Designing a minibinder against a DinB-like domain-containing protein from Micrococcaceae

The target is a DinB-like domain-containing protein from Micrococcaceae, and the sequence used here may be one domain of it.

Target sequence: MDQTGAMDATDILTDLARRPLDQLDLFWGEVHPTRLNAHPGGHPNSIAWLVWHAGRETDAQVAALAGVEETWTAGDWPGRFGPTVPAEGHGFGHSSAEARAVVVTDKGLLRDYLAAVTGAATGYLGRLRSDDLGVVVDEGWHPPVTRGARLVSIFADALQHVGQAAYVAGMPDGD

Starting minibinder, 65 residues: MPYSMEEVKKILDNPETSKEELVDRLLNMLDHYTAGEIQQIARYVVKKNPELKEVFEKAGVEVKE

In silico complex, binder last:
Amino acid sequence: MDQTGAMDATDILTDLARRPLDQLDLFWGEVHPTRLNAHPGGHPNSIAWLVWHAGRETDAQVAALAGVEETWTAGDWPGRFGPTVPAEGHGFGHSSAEARAVVVTDKGLLRDYLAAVTGAATGYLGRLRSDDLGVVVDEGWHPPVTRGARLVSIFADALQHVGQAAYVAGMPDGD
Amino acid sequence: MPYSMEEVKKILDNPETSKEELVDRLLNMLDHYTAGEIQQIARYVVKKNPELKEVFEKAGVEVKE
Repeated sequence: MDQTGAMDATDILTDLARRPLDQLDLFWGEVHPTRLNAHPGGHPNSIAWLVWHAGRETDAQVAALAGVEETWTAGDWPGRFGPTVPAEGHGFGHSSAEARAVVVTDKGLLRDYLAAVTGAATGYLGRLRSDDLGVVVDEGWHPPVTRGARLVSIFADALQHVGQAAYVAGMPDGD
Repeated sequence: MPYSMEEVKKILDNPETSKEELVDRLLNMLDHYTAGEIQQIARYVVKKNPELKEVFEKAGVEVKE
């Protein structure tokens, strides 16, 4: 029981991995469905895009690290979301037009997907050892990116986008 | 960094992307990065498109040689 009374790096990452869904749950009940696809201030990233993107980027990148099929395809989430949501990709690098084209009308579906992805991510983290985190996974950046650094970035990116969704949700109606 | 440099380069080097569309995608990508990562992207883009240096500077990114 090497974790009795101590927290290791994978426990810290697991805490971080849960924060996007925890943040969503703080405000999601107050988001009217009519606000999901609004573009206040003209910004291309709607609440729907932001939450979908948080789930998709986490899913795709954790699945790549783990060497497994994405939650997205394994659970036929493209079929559930329907044709107004891209079946492939995760929104990174979207043009403004592409971001605006993402439309989700089912508020519960957005949360359900993020919850499924969070469960898969925490499951992956539970199978890691702390010394796995130092392994280089991407030589293209300076410094080279380790597994641990990539995981921090994945979950921070998701949390940032959910935080943006929370901010938009708190804005006055004036779309 | 949440995305591989190879994936980033595929977006940046797409020959079917106009320079106007490239700028749009770049500005939408900026919130994913630390300042050091933005520098790496900006140097890559400006090397191939020197005229875009001013776009980064207007967004608050000083492009270092």

The structures described here are computed models, and every verdict of better or worse comes from predictions about the interface, not from measured affinities.

The first variant carries M1->R/P2->I/N28->R, with the starting design as its reference. The predicted effect of these mutations on binding is neutral, so the reference stays as it was. In the N-terminal loop of the binder, R1 keeps the contacts of M1 with the target's W141 and V145 and its backbone hydrogen bonds to R150 and S153, and adds P143. I2 gives up the backbone hydrogen bond of P2 to Q61 but packs against Q61, S153 and D157. On helix 2, R28 trades a hydrogen bond to S96 for one to N45. The exchanges look roughly balanced, which may be why little changes.

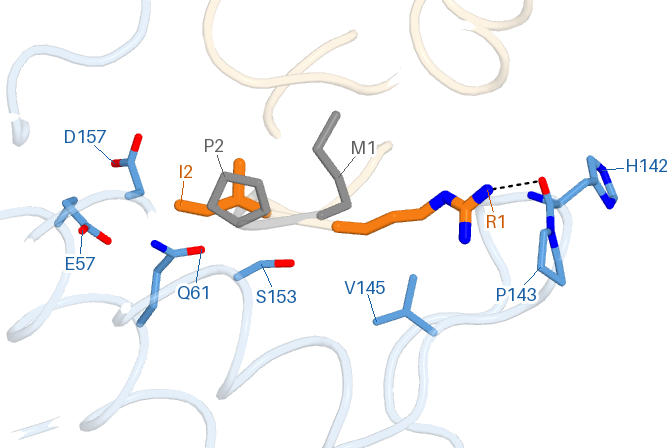
Close-up of M1->R and P2->I, with the old side chains in gray, the new ones in orange, and target residues including Q61, V145, S153 and D157 in blue. Dashes in these pictures mark polar contacts in a single prediction; the discussion ignores those that don't recur across predictions.

The next variant is D24->N/H32->N/Q40->N. Judged against the running best, it is predicted to confer much weaker binding to the target, and the reference is unchanged. In the reference, D24 hydrogen-bonds to S96, H32 hydrogen-bonds to H53 and packs against F92 and H161, and Q40 rests on W141 and H142 while bonding to the backbone of H142. The model of the variant is too uncertain to show what replaces these contacts. Asparagine has neither the charge of D24 nor the aromatic ring of H32, which may matter here, but the three mutations can't be separated.

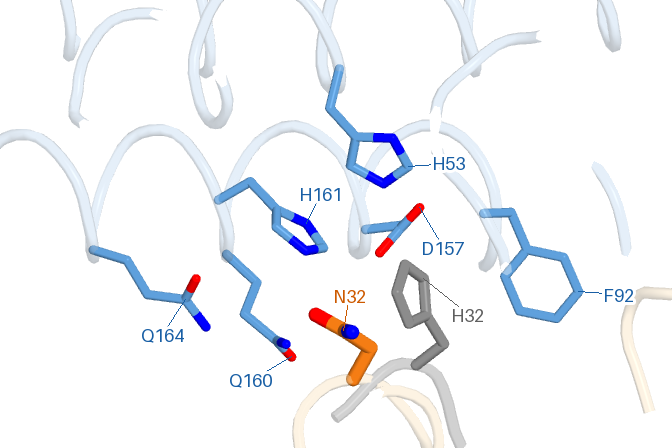
Close-up of H32->N, laid onto the pose of the earlier design, with target residues H53, F92, D157, Q160, H161 and Q164.

Now M5->P/I41->V. In terms of predicted binding, this pair is an improvement over the running best, and both mutations are carried into the new reference. Position 5 opens helix 1 and position 41 lies on helix 3, and both face W141. P5 still packs on G140 and W141, and V41 still packs on W141. Each replacement is nonpolar like the original, so the greasy contact with the tryptophan survives. That explains why nothing is lost at these positions, but not clearly where the gain comes from.

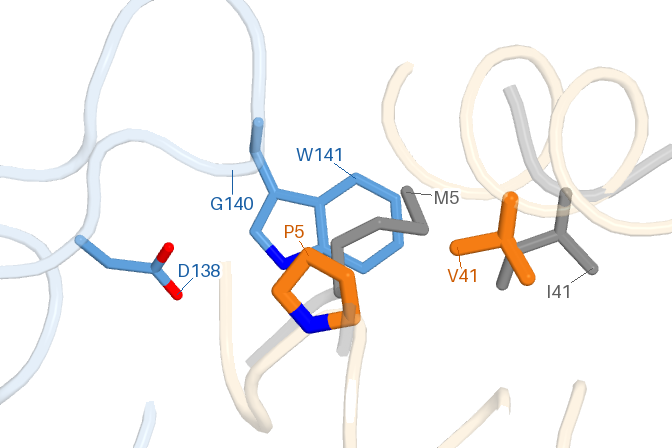
Close-up of M5->P and I41->V beside target residues D138, G140 and W141.

The following variant is Y3->F/V55->I. Against the target, it is predicted to perform worse than the running best, so the reference stands. Y3 sits in the N-terminal loop among E57, Q61, H90 and F92, with a side-chain hydrogen bond to D157. F3 keeps the packing and the backbone hydrogen bonds to Q61 and W141, but has no hydroxyl to reach D157. That lost bond may contribute. Position 55, on helix 4, has no steady contact with the target, and its share is unknown.

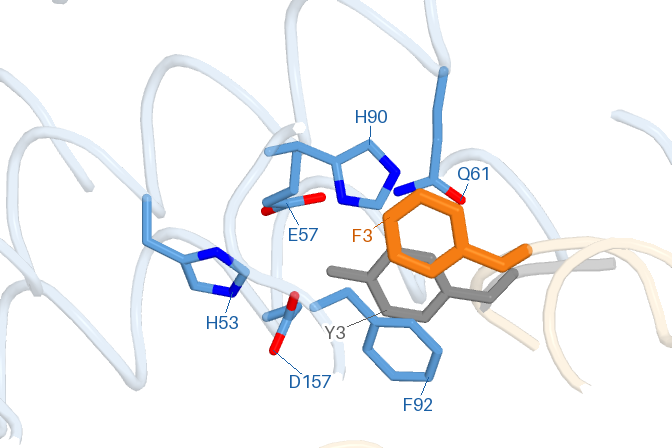
Close-up of Y3->F, with target residues E57, Q61, H90, F92 and D157 among those drawn.

Position 3 changes again in Y3->L/D31->L. With both mutations in place, predicted binding to the target is far weaker than for the running best, and the reference is kept. Y3 has the contacts just described, while D31, on helix 2, makes a backbone hydrogen bond to Q160. No reliable pose emerges for the variant, so its new contacts can't be read. Leucine is greasy but not aromatic, and at position 31 it replaces a charged residue with a nonpolar one. Either change could be at fault.

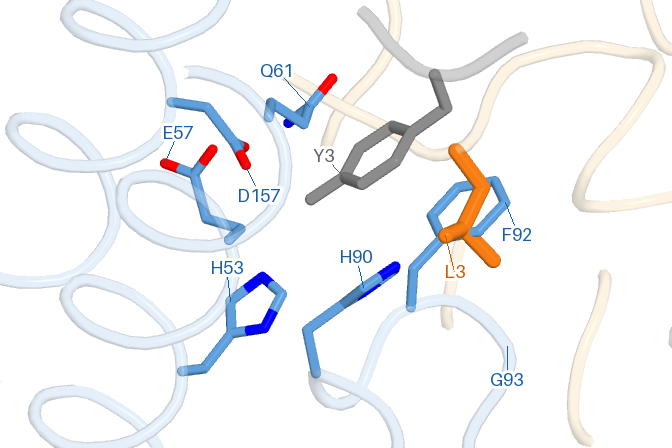
Close-up of Y3->L, laid onto the pose of the earlier design, with target residues including E57, Q61, H90, F92 and D157.

Next is D24->K/V41->F. The predicted effect of this pair on binding is strongly negative, and the reference does not move. D24 packs on S95 and S96, and its side chain hydrogen-bonds to both the side chain and the backbone of S96. K24, with the opposite charge and a longer side chain, holds no steady contact with the target. On helix 3, the bulkier F41 has only marginal contact with W141, where V41 packed properly. Both sites lose contact, so the blame can't be divided.

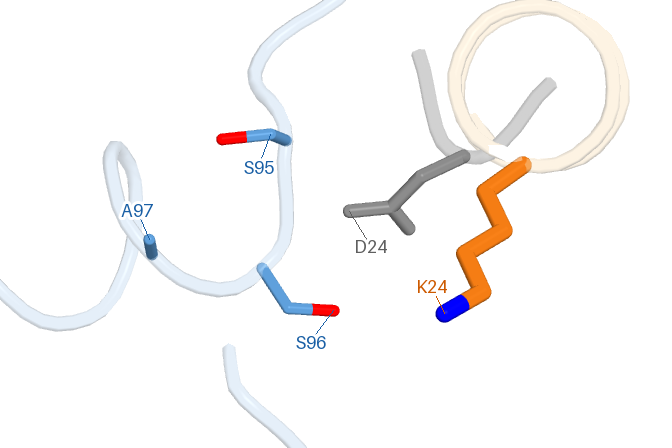
Close-up of D24->K near target residues S95, S96 and A97.

The variant P2->V/T17->D returns to the N-terminal loop. Judged against the running best, it is predicted to confer improved binding to the target, and both mutations join the reference. P2 packed on S153, whereas V2 makes a backbone hydrogen bond to Q61. Around it the loop resettles: S4 now packs on G140, and N28 gains W49 and the backbone of G93, while Y3 loses E57. Unlike proline, valine leaves a backbone NH free, which may give the loop more ways to bond. D17 has no steady contact with the target, so its part is unclear.

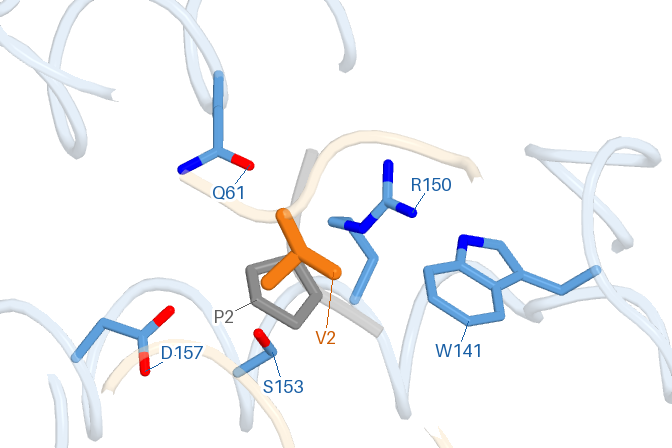
Close-up of P2->V, with target residues Q61, W141, R150, S153 and D157.

Next comes V2->I/K19->L/I38->A. In terms of predicted binding, this combination is a step backward from the running best, and the reference remains. I2 actually gains packing against Q61, S153, I154 and D157, though it gives up the backbone hydrogen bond to Q61. Elsewhere N28 loses W49 and Y33 loses W141. Positions 19 and 38 have no steady contact with the target before or after. The contacts at position 2 alone don't explain the decline.

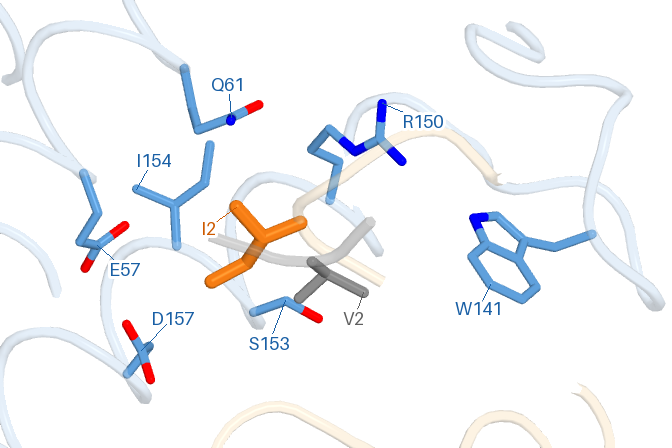
Close-up of V2->I, with target residues including Q61, S153, I154 and D157.

Y3->F reappears, this time as Y3->F/L22->K. Against the target, this variant is predicted to perform far worse than the running best, which stays in place. In the current reference, Y3 hydrogen-bonds to H90 and packs on H90 and F92. F3 loses that bond and H90 altogether, and turns to F92 and W141. Position 22, on helix 2, doesn't steadily touch the target, but K22 swaps a nonpolar side chain for a charged one. That may disturb the binder itself, though this pairing can't show which mutation does the harm.

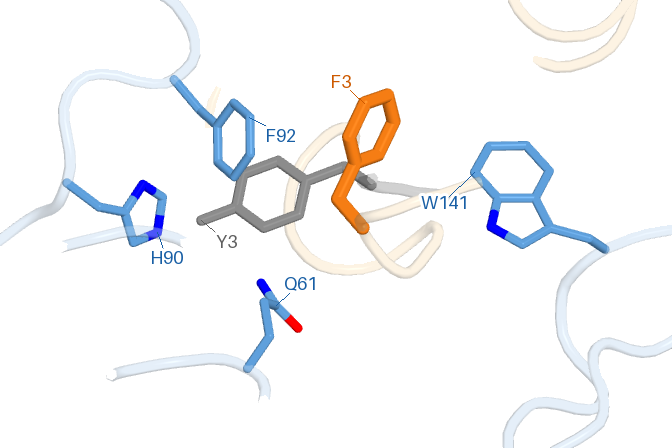
Close-up of Y3->F, with target residues Q61, H90, F92 and W141.

The variant M1->E/Y3->W/N28->S alters two loop positions and one on helix 2. With these mutations in place, predicted binding to the target is far weaker than for the running best, so none is kept. M1 had packed on Q61, H90 and F92. E1 leaves them for a salt bridge with R150, and W3 fills the space, packing on E57, Q61, H90 and F92. S28 keeps a hydrogen bond to the backbone of H94 but loses W49 and G93. New contacts at positions 1 and 3 evidently don't guarantee a better prediction, and the contacts as a whole don't single out a cause.

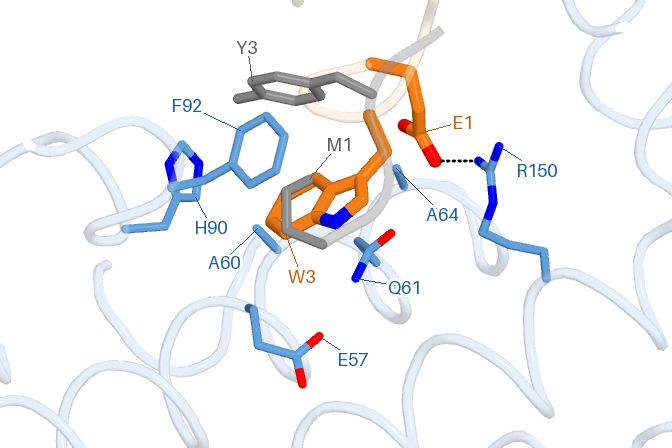
Close-up of M1->E and Y3->W, with target residues including E57, Q61, H90, F92 and R150.

In V2->P/P5->M/L22->K, positions 2 and 5 go back to their starting residues. The predicted effect on binding is negative, and the reference keeps V2 and P5. P2 packs on W141 and makes a backbone hydrogen bond to R150 instead of Q61, while M5 packs on both G140 and W141. N28 loses W49 and the backbone of G93. The result agrees with the earlier gains at positions 2 and 5, but K22 again puts a charge where leucine was, so the reversals can't take all the blame.

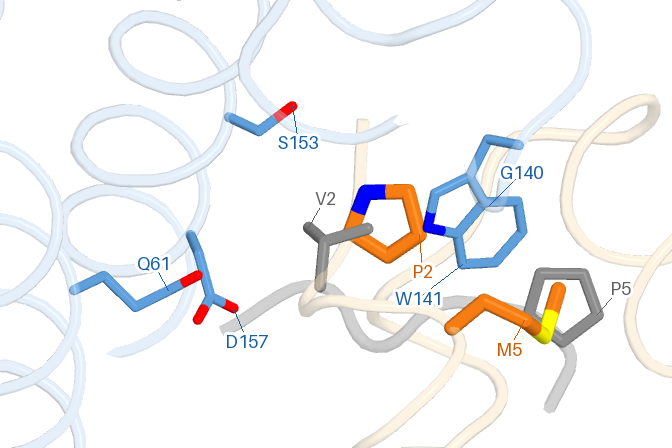
Close-up of V2->P and P5->M, with target residues Q61, G140, W141, S153 and D157.

Three charged residues change in R25->I/D31->N/E37->K. Judged against the running best, this variant is predicted to confer far weaker binding to the target, and the reference holds. R25, on helix 2, forms a salt bridge with E98 and hydrogen-bonds to the backbone of G93. D31 hydrogen-bonds to Q160 and Q164, and E37, on helix 3, packs on W141. The variant's pose is too uncertain to compare. Isoleucine can't form a salt bridge with E98, a likely part of the loss, though the other two mutations may add to it.

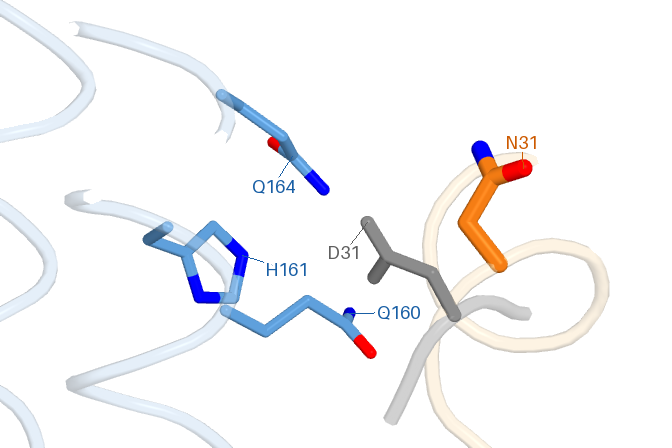
Close-up of D31->N, laid onto the pose of the earlier design, with target residues Q160, H161 and Q164.

The neighbors on helix 2 change together in D24->Q/R25->H. In terms of predicted binding, the pair is a large step backward from the running best, which is retained. D24 had packed on S95 and hydrogen-bonded to S96, while R25 held E98 and the backbone of G93. Again the modelled pose isn't dependable enough to read. Glutamine is polar but uncharged, and histidine is shorter than arginine and less reliably charged, so the salt bridge with E98 is probably weakened or lost.

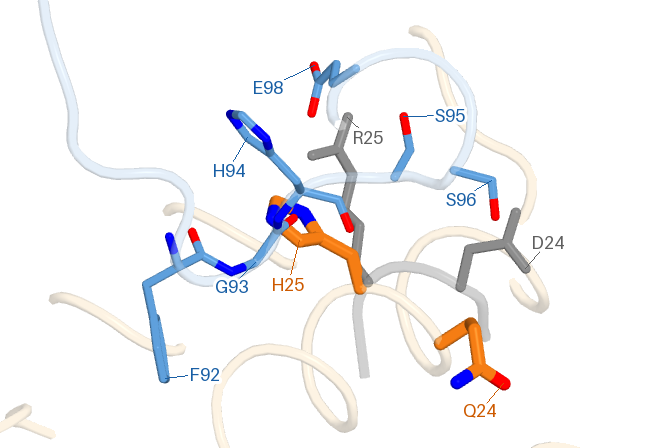
Close-up of D24->Q and R25->H, laid onto the pose of the earlier design, with target residues including G93, S95, S96 and E98.

Position 24 receives an aromatic residue in D24->Y/Y33->M. Against the target, this variant is predicted to perform far worse than the running best, and the reference is unchanged. Y24 reaches more of the surface than D24 did, packing on P44, N45, S95 and S96 and hydrogen-bonding to N45, but the bond to S96 is gone. Y33 had packed on F92 and W141, and M33 makes only glancing contact there. Losing an aromatic side chain that touches two aromatic target residues is a plausible cost, though position 24 may share it.

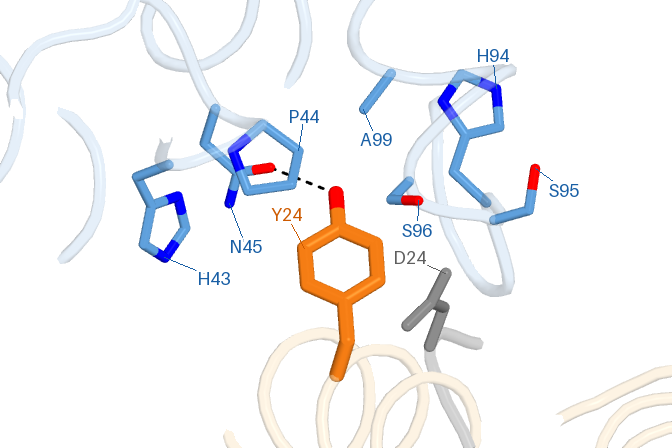
Close-up of D24->Y, with target residues including P44, N45, S95 and S96.

The next variant is Y3->F/E51->K/L52->N. With these mutations in place, predicted binding to the target is stronger than for the running best, and all three enter the reference. F3 gives up the hydrogen bond to H90 but packs on E57, Q61, H90 and F92. M1 regains V145 and a backbone hydrogen bond to S153, and V2 now packs on S153, while N28 loses W49. The broad nonpolar contact of F3 may help, but the same mutation accompanied declines twice before, so its partners matter. K51 and N52, on helix 4, have no steady contact with the target, and their contribution is unexplained.

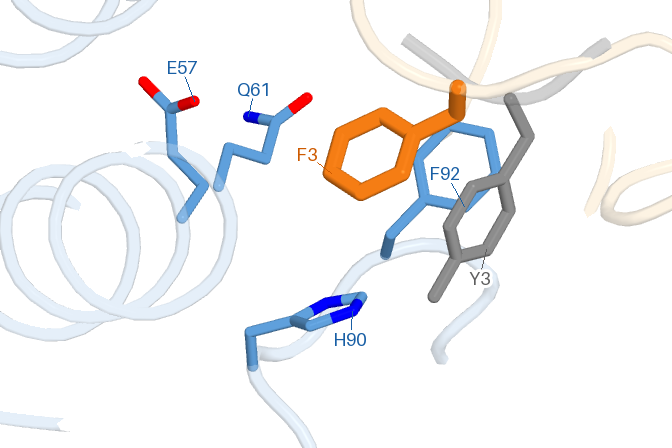
Close-up of Y3->F, with target residues E57, Q61, H90 and F92.

The variant M1->Y/V2->T/N28->S follows. The predicted effect on binding is neutral, and the reference stays. Y1 reproduces the contacts of M1, packing on W141 and V145 with backbone hydrogen bonds to R150 and S153. T2 exchanges the packing of V2 on Q61, S153 and I154 for hydrogen bonds, one from its side chain to Q61 and others from its backbone to W141 and R150. S28 moves from N45 to the backbone of H94. Polar contacts seem to make up for the lost greasy ones.

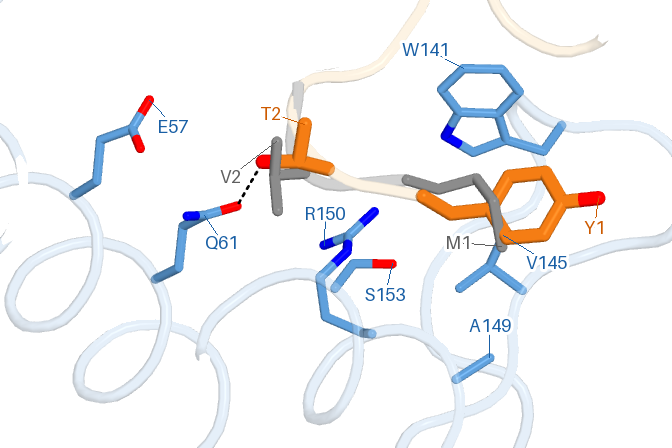
Close-up of M1->Y and V2->T, with target residues including Q61, W141, V145, R150 and S153.

The loop is rearranged in M1->F/F3->S/S4->H. Judged against the running best, this variant is predicted to confer diminished binding to the target, and the reference is kept. F1 moves into the area F3 occupied, packing on E57, Q61, H90, F92 and D157, while S3 retains only F92. H4 packs on G140, but V2 loses Q61, S153 and I154. An aromatic ring still covers the patch, yet supplying it from position 1 appears to cost the loop its other contacts.

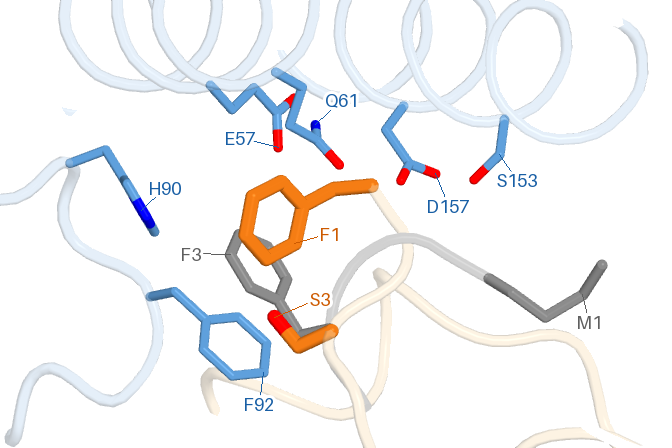
Close-up of M1->F and F3->S, with the old binder laid onto the new pose and target residues E57, Q61, H90, F92, S153 and D157.

Two larger aromatic changes come with F3->W/R25->F. In terms of predicted binding, this variant is a large step backward from the running best, and neither mutation is kept. F3 had packed on E57, Q61, H90 and F92, and R25 had bridged to E98 and bonded to the backbone of G93. The new pose can't be trusted in detail. Phenylalanine has no charge to offer E98, a probable factor, while the bulk of W3 may also count.

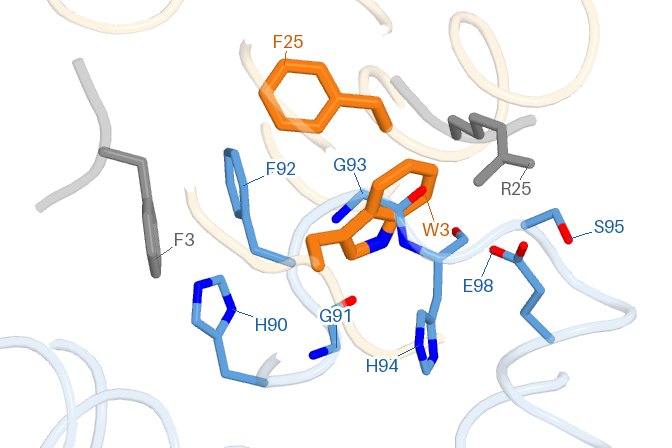
Close-up of F3->W and R25->F, laid onto the pose of the earlier design, with target residues including H90, F92, G93, S95 and E98.

The overall best is therefore the variant that brought in Y3->F/E51->K/L52->N, on top of M5->P/I41->V and P2->V/T17->D. It is predicted to bind far better than the starting design.

Final minibinder: MVFSPEEVKKILDNPEDSKEELVDRLLNMLDHYTAGEIQQVARYVVKKNPKNKEVFEKAGVEVKE

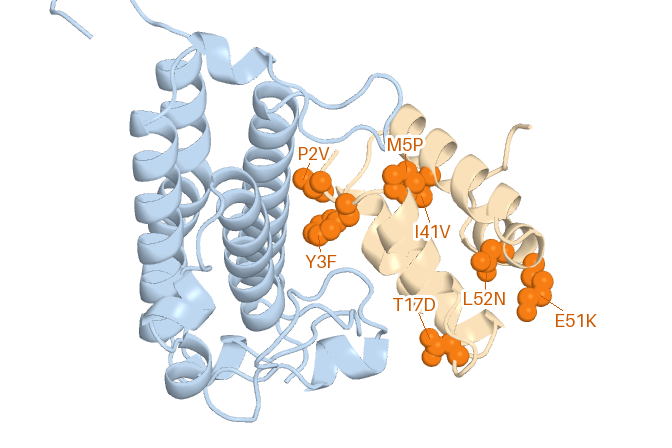
The whole final complex, with the target in pale blue, the binder in pale orange, and the side chains that differ from the start as orange spheres.

What does this target want from a binder? The predictions favor nonpolar and aromatic side chains over its two aromatic centers, F92 and W141. Y33 touches both, and its one replacement, methionine, came with a large predicted loss. Position 3 suits phenylalanine in the final design, although that mutation succeeded only in one of three combinations. Leucine, serine and tryptophan there all came with declines. Small nonpolar residues suit positions 2, 5 and 41, where valine, proline and valine were kept.

Helix 2 calls for charge and polarity. An aspartate at position 24 beside S95 and S96, and an arginine at position 25 facing E98, look like the safest choices: every replacement tried at either came with a large predicted loss, though never on its own. D31 and H32 also look worth keeping, on thinner evidence. Positions 1 and 28 are more forgiving, since several substitutions there were predicted to be neutral, but glutamate or phenylalanine at position 1 appeared only in variants that fell behind.

The predictions advise against removing the charges at 24 and 25, placing bulk at 41, or putting lysine at 22, which appeared in two declining variants. They also caution against counting contacts: several variants gained some and still fell behind. Because mutations always came in groups, these are preferences to test one at a time.